The target is an AraC family ligand binding domain-containing protein from Chloroflexota.

Target sequence: MELKITPWTKEETATADELLEQMDDYDSKVYRWASPPDYVFAGHTHGYHKLLYVVEGSIKFDFPTRHKSVTLNPGDRLELPAGIRHSAIAGASGVECLEAHIY

Starting nanobody, numbered sequentially along the chain: EVQLVESGGGVVQPGGSLRLSCAASGFTFSDYAMYWYRQAAGIERELIASILNNNFALYVDSVKGRFTISRDNSENTMYLQMNSLRAEDTGLYYCAKGANPTGWLIFSAEDMDYWGQGTLVTVSS

A model of the two together, with the target as the first chain:
């Protein structure tokens, strides 16, 4: 797995069911979670690969070791390899996400 | 010992209202997100409402505008005000505690470490 952002390109708004269906291919537990506006997720790494979709709101990720920053909006997908340092901040309307961990 | 005790269930006509309470003990209530789930006969428990310690709350679509979750951290109690009740709201209502004190809401039942016994709500004409 490489660090990859796949933007949502369809005209209609992505639904949670549609995004969940894309995650079933990994046969992994899916975590659904939400954060209030402007919540800061402190910088860290983890020993698993992360798959993340935004359902509602937005979240900005920073990857300081890759000199990269991206804001994810509804339908956007993040593939985050293990060991990549990252931090995040929820947007002004908060964020709701679907997340899976791949080992 | 962590305990969660629901109360306030009963029989009500469609369009009616009920207020559920969840009395919590055995942990620092104000550090944890709290959750309401419901279970209809033959169906898995479903999350219906959730609340952070700062009162940030989220609802599933089927209850938005009808149900209001709230909490009183000084009384270690969470509430669910249920208005405009429908037959499909019938079920056993559980309060649940998240396993970790987080600043965000988690919606997977597997991440709840304690559950109450449930209080029955019956909506019938």

None of these binders has been made or tested; all structures and binding effects are predictions.

## Trial 1: F56→V

Binder F56, in CDR2, lies against target S35, P36 and P37, where a strand runs into a loop. The F56→V variant shows much poorer predicted binding. No reliable bound structure emerges, but valine is probably too short to cover the prolines as an aromatic ring does. The starting design remains the current lead.

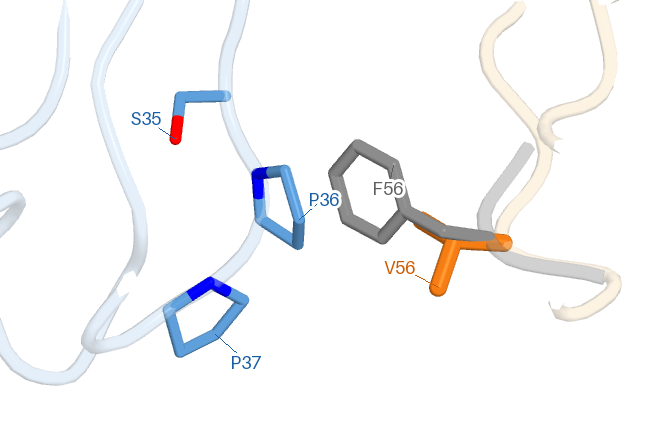
F56→V laid onto the earlier design's pose, with the old side chain in gray, the new one in orange and target S35, P36 and P37 in blue. Here and below, any dashes link polar atoms that lie close in one sampled model; the description keeps to bonds found in a majority of the models.

## Trial 2: E110→K

Binder E110, in CDR3, only grazes target K29. E110→K is evaluated for its effect on binding, and the computed call is neutral. The lysine brushes target K29 and V30, apparently too loosely for the reversed charge to matter. The replacement is not kept.

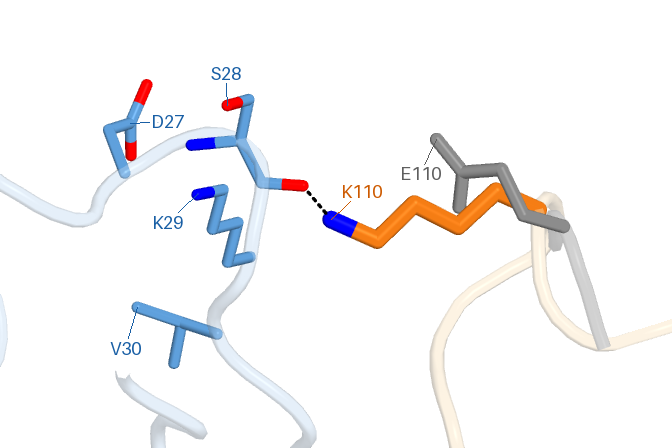
E110→K beside target D27, S28, K29 and V30.

## Trial 3: G103→L

Binder G103, in CDR3, makes glancing contact with target P36 and Y39. In this binder, G103→L is predicted to reduce binding. The variant cannot be placed on the target with confidence. Leucine may crowd the site or restrict a backbone shape that glycine allows, and G103 stays.

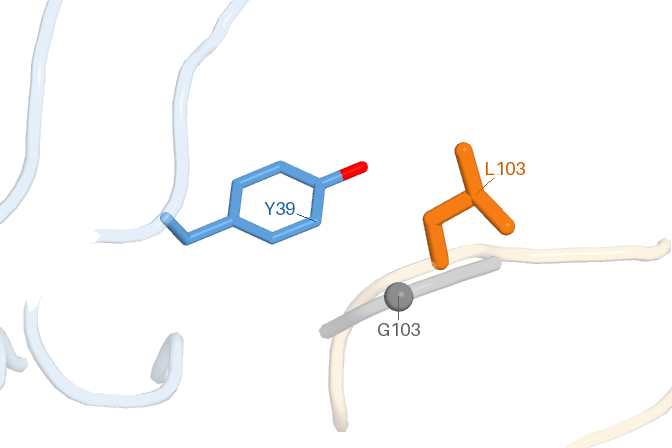
G103→L with target Y39.

## Trial 4: G103→Q

The same binder glycine, at the edge of target P36 and Y39, becomes polar glutamine. The G103→Q variant shows poorer modelled binding and is set aside. Its placement is also uncertain. Since a polar and a nonpolar side chain both lose ground, glycine's small size or flexibility is the likely requirement.

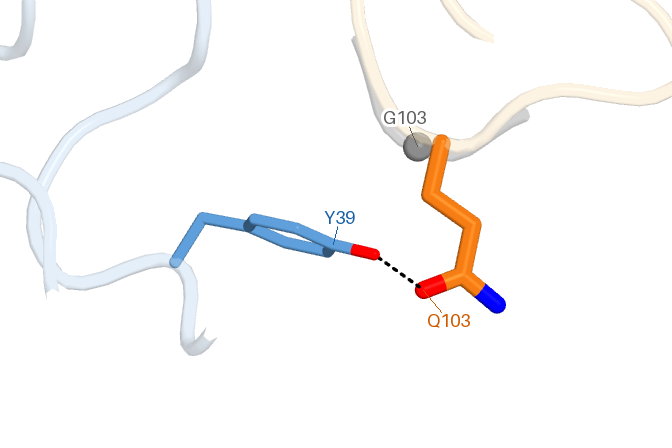
G103→Q with target Y39.

## Trial 5: L105→F

Binder L105, in CDR3, forms a backbone-to-backbone hydrogen bond with A34 in a target strand. For L105→F, the predicted effect on binding is unfavorable. There is no dependable bound structure to inspect, though a bulky ring could hinder the close approach of the two backbones. The current lead is unchanged.

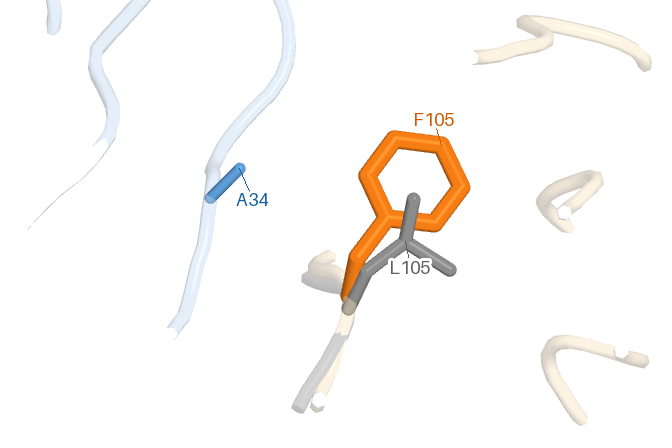
L105→F with target A34.

## Trial 6: F56→W

Binder F56, resting on target S35, P36 and P37, is exchanged for a larger aromatic residue. In this binder, F56→W is predicted to boost binding greatly. Tryptophan keeps those contacts and, in this model, also reaches target A34. Its broad face probably covers the proline rings more fully. This variant becomes the current lead.

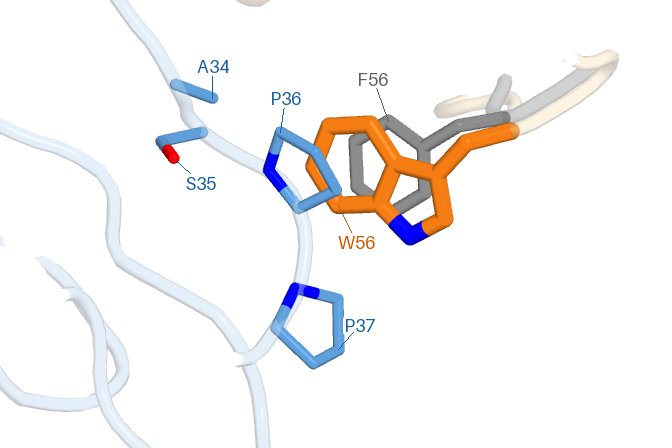
F56→W with target A34, S35, P36 and P37.

## Trial 7: L105→I

Binder L105 holds target A34 through its main chain. The L105→I variant shows better predicted binding. The hydrogen bond persists and no new contact appears, so the contacts do not explain the gain. Isoleucine branches next to the backbone and favors extended conformations, which may steady the pairing with the target strand. I105 joins W56 in the current lead.

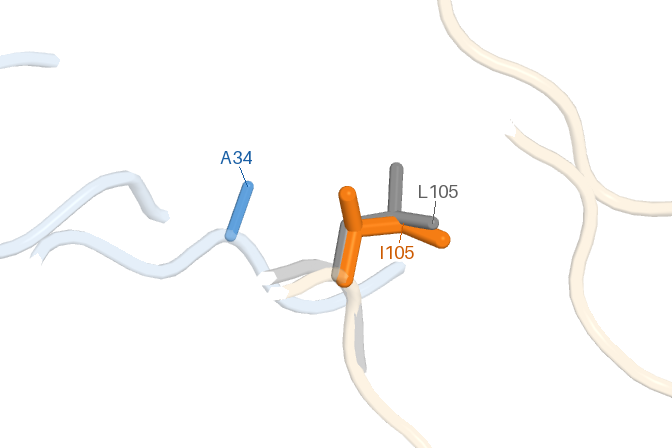
L105→I with target A34.

## Trial 8: D111→L

Binder D111, in CDR3, forms a salt bridge with K29 in a target loop. D111→L is evaluated against the current lead, and the computed call on binding is neutral. Leucine gives up the charge pair and settles against target K29 and Y31, so nonpolar contact plausibly offsets the loss. D111 is retained.

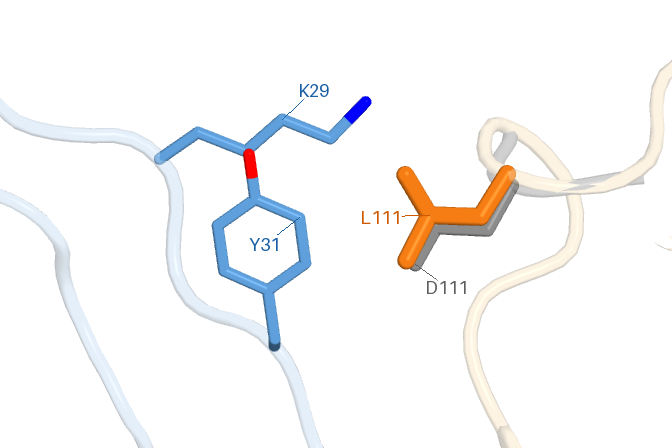
D111→L with target K29 and Y31.

## Trial 9: D111→F

An aromatic ring now replaces binder D111, the salt-bridge partner of target K29. In this binder, D111→F is not expected to alter binding appreciably. Like leucine, phenylalanine leans on target K29 and Y31, suggesting that packing and charge pairing serve about equally here. The current lead keeps its aspartate.

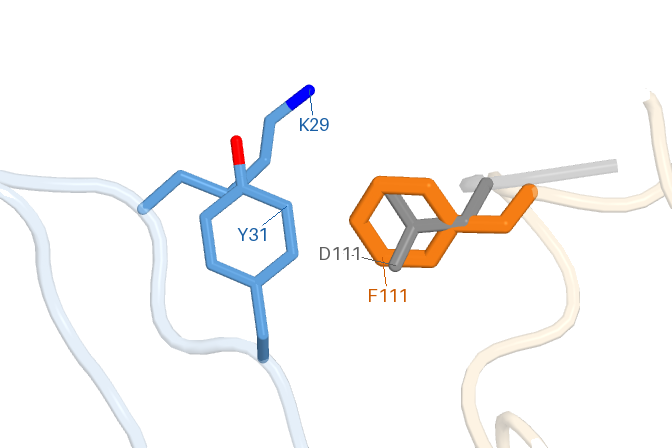
D111→F with target K29 and Y31.

## Trial 10: S108→N

Binder S108, in CDR3, has no consistent contact with the target. The S108→N variant shows better modelled binding. Asparagine hydrogen-bonds to the backbone of target V30 and R32. Its amide reaches farther than the serine hydroxyl and carries both a donor and an acceptor, which likely suits this exposed main chain. N108 is carried into the current lead.

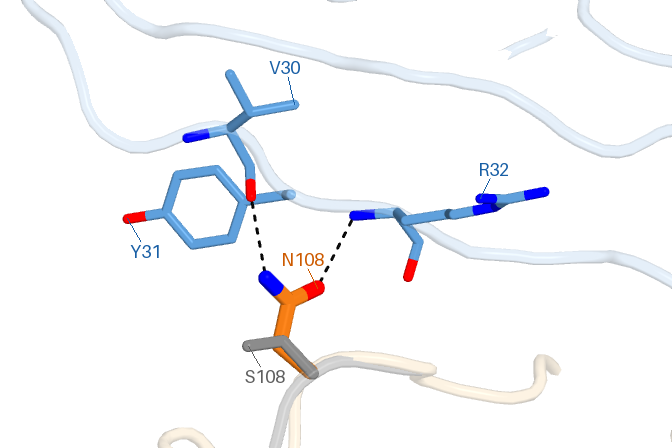
S108→N with target V30, Y31 and R32.

## Trial 11: N108→L

Binder N108, bonded to the backbone of target V30 and R32, gives way to a nonpolar residue of similar size. For N108→L, the predicted effect on binding is strongly unfavorable. Leucine loses those hydrogen bonds and merely skims target K29 and V30. The value of asparagine therefore seems to lie in its polar groups, and N108 stays.

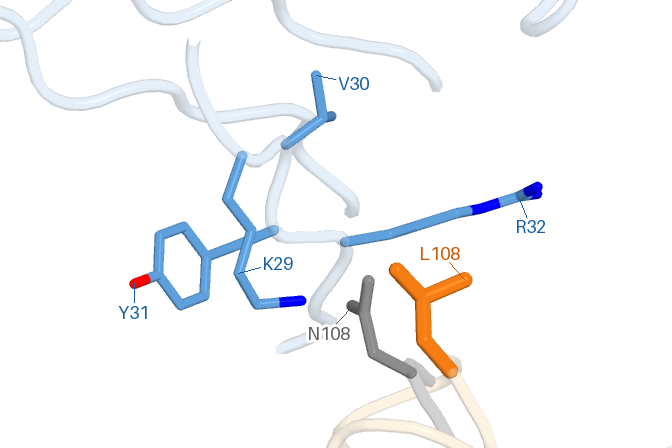
N108→L with target K29, V30, Y31 and R32.

## Trial 12: W104→P

In the current lead, CDR3 residue W104 sits against target W33, S35, Y39 and F41, a largely aromatic patch on the strands. In this binder, W104→P is predicted to reduce binding. Proline still meets W33 and S35 but no longer reaches Y39 or F41. The smaller covered area is a likely cause, perhaps along with proline's backbone constraint. The replacement is dropped.

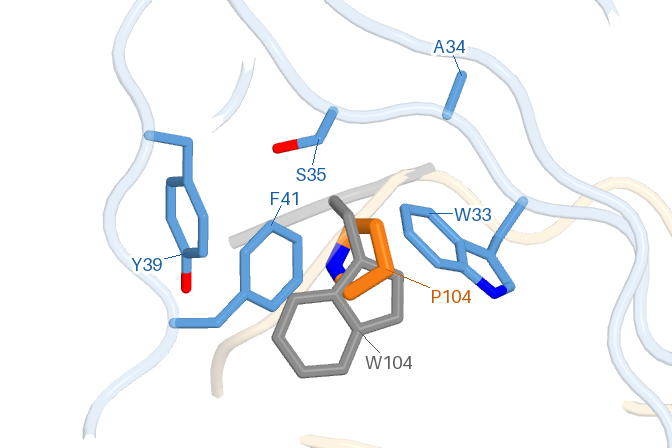
W104→P with target W33, A34, S35, Y39 and F41.

## Trial 13: I105→W

Binder I105 pairs with the backbone of target A34. The I105→W variant shows much poorer computed binding. Tryptophan keeps the hydrogen bond and adds packing against target A34, S35 and P36, but binder W56 loses its contact with S35. The two large rings may be competing for one surface, so that the added contacts come at a neighbor's expense. I105 is retained.

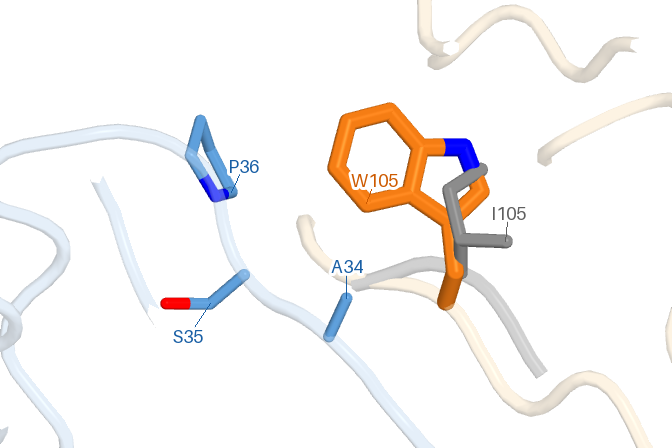
I105→W with target A34, S35 and P36.

## Trial 14: W56→S

Binder W56 covers target S35, P36 and P37 in the current lead. W56→S is evaluated for its effect on binding, and the predicted call is strongly unfavorable. As with valine, no trustworthy bound arrangement results. A small polar side chain presumably cannot stand in for an aromatic face on the prolines. W56 stays.

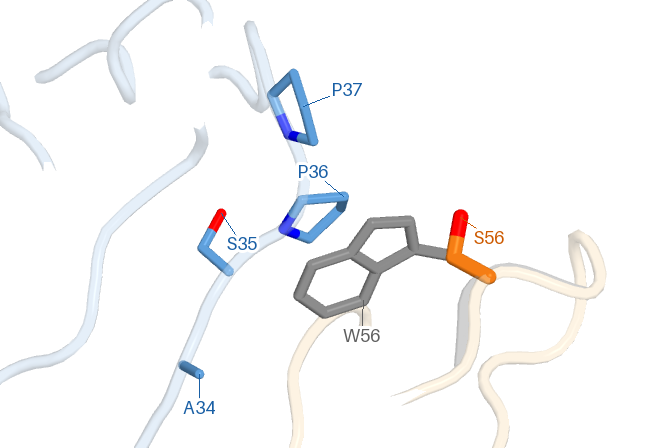
W56→S laid onto the earlier design's pose, with target A34, S35, P36 and P37.

## Trial 15: N100→R

Binder N100, in CDR3, makes no lasting contact with the target. In this binder, N100→R leaves predicted binding about the same. Arginine finds no stable partner either, despite its length and charge, so the position probably lies outside the working interface. The replacement is not adopted.

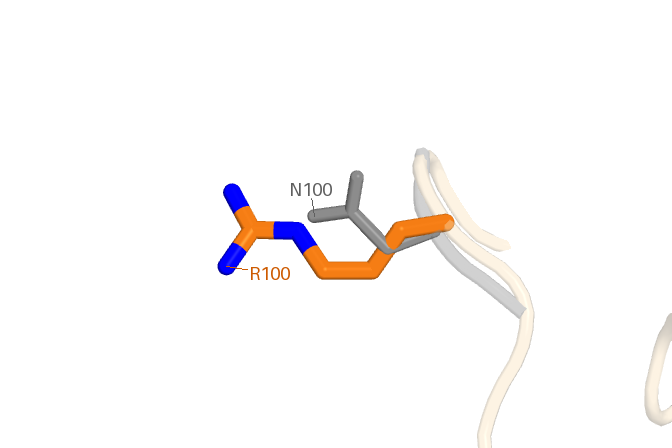
N100→R, with no target residue near enough to be drawn.

## Trial 16: I105→L

Binder I105, hydrogen-bonded to target A34, returns to the starting leucine, now with N108 present. The I105→L variant shows poorer predicted binding. The backbone bond is intact, so again the contacts offer no explanation. The result agrees with trial 7 and with a possible preference for a strand-favoring side chain. The current lead keeps I105.

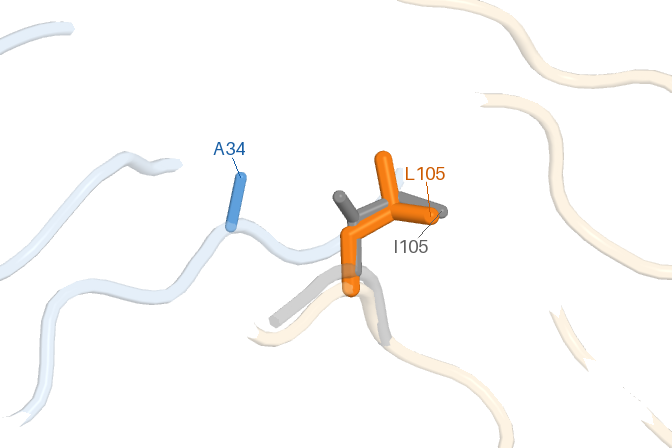
I105→L with target A34.

## Trial 17: F107→R

Binder F107, in CDR3, shares a backbone hydrogen bond with target R32 and nestles against R32, W33, A34 and E96. For F107→R, the computed effect on binding is strongly unfavorable. Arginine keeps the backbone bond and the packing with R32, and gains a salt bridge to E96. However, it loses the other packing and brings its positive charge close to that of R32. These costs appear to outweigh the new charge pair, and F107 stays.

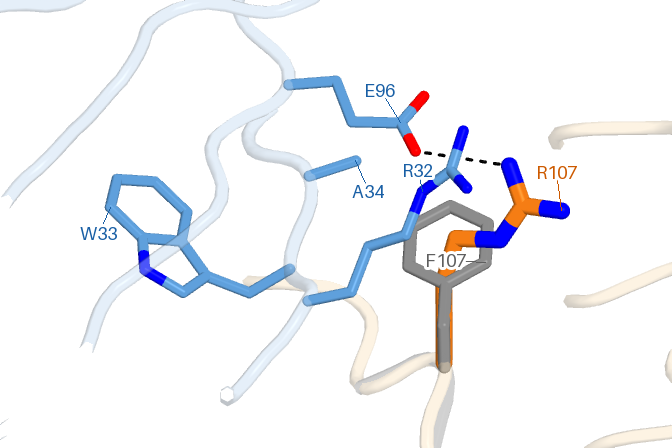
F107→R with target R32, W33, A34 and E96.

## Trial 18: W104→I

Binder W104, on the patch formed by target W33, S35, Y39 and F41, becomes aliphatic. In this binder, W104→I is predicted to leave binding essentially unaltered. Isoleucine reaches the same residues, including the Y39 and F41 that proline misses. Hydrophobic coverage thus seems more important here than an aromatic ring. With no clear gain, W104 is retained.

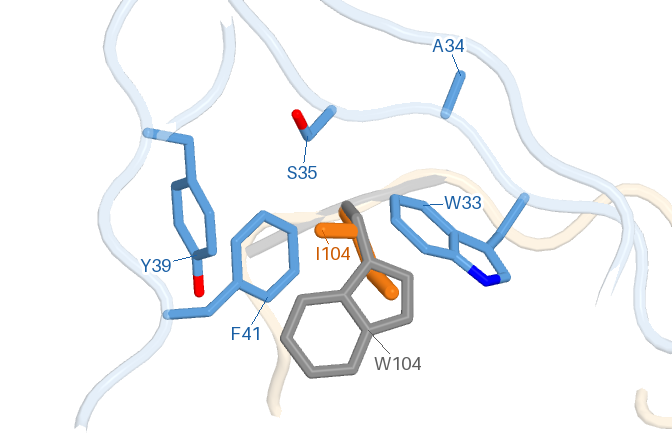
W104→I with target W33, A34, S35, Y39 and F41.

## Trial 19: L52→I

Binder L52, in CDR2, rests against target P36. The L52→I variant shows poorer modelled binding. Isoleucine makes only faint contact with the proline, probably because branching nearer the backbone leaves less bulk at the tip of the side chain. The current lead keeps L52.

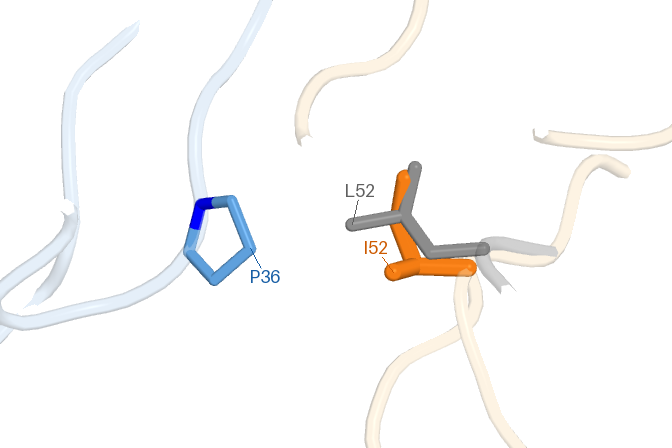
L52→I with target P36.

## The resulting design

The best design of the series is the one from trial 10, carrying F56→W, L105→I and S108→N. Its predicted binding is far better than that of the start, and its interface is modelled with confidence.

Final sequence: EVQLVESGGGVVQPGGSLRLSCAASGFTFSDYAMYWYRQAAGIERELIASILNNNWALYVDSVKGRFTISRDNSENTMYLQMNSLRAEDTGLYYCAKGANPTGWIIFNAEDMDYWGQGTLVTVSS

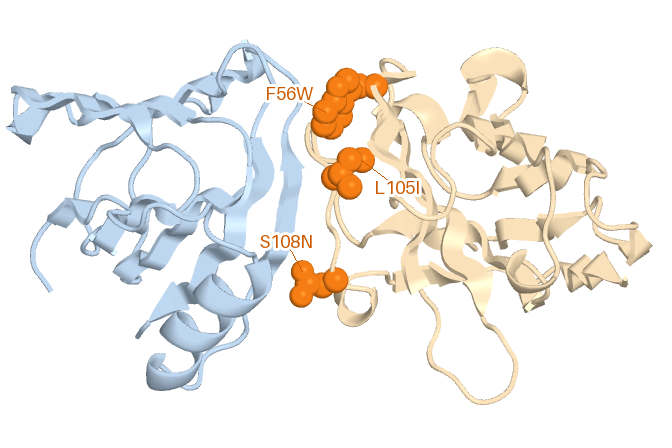
The whole final complex, with the target in pale blue, the binder in pale orange and the side chains that differ from the start as orange spheres.

## What this target wants from a binder

The predictions favor a CDR3 that runs along the target backbone from V30 to A34. Binder positions 105 and 107 supply main-chain hydrogen bonds to target A34 and R32, and asparagine at 108 extends the bonding to the backbone of V30 and R32. Isoleucine does best among the residues tried at 105, while phenylalanine suits the surface formed by target R32, W33, A34 and E96 at binder position 107. Position 104 calls for a hydrophobic side chain that reaches target Y39 and F41, either tryptophan or isoleucine.

In CDR2, the predictions favor a large aromatic residue at 56, preferably tryptophan, over target S35, P36 and P37, with leucine at 52 against P36. There is more freedom at binder positions 100 and 110, which tolerate a positive charge, and at 111, where a salt bridge and nonpolar packing fare alike.

The models argue against small side chains at binder position 56, isoleucine at 52, larger residues in place of G103, proline at 104, aromatic rings at 105, arginine at 107 and a nonpolar side chain at 108.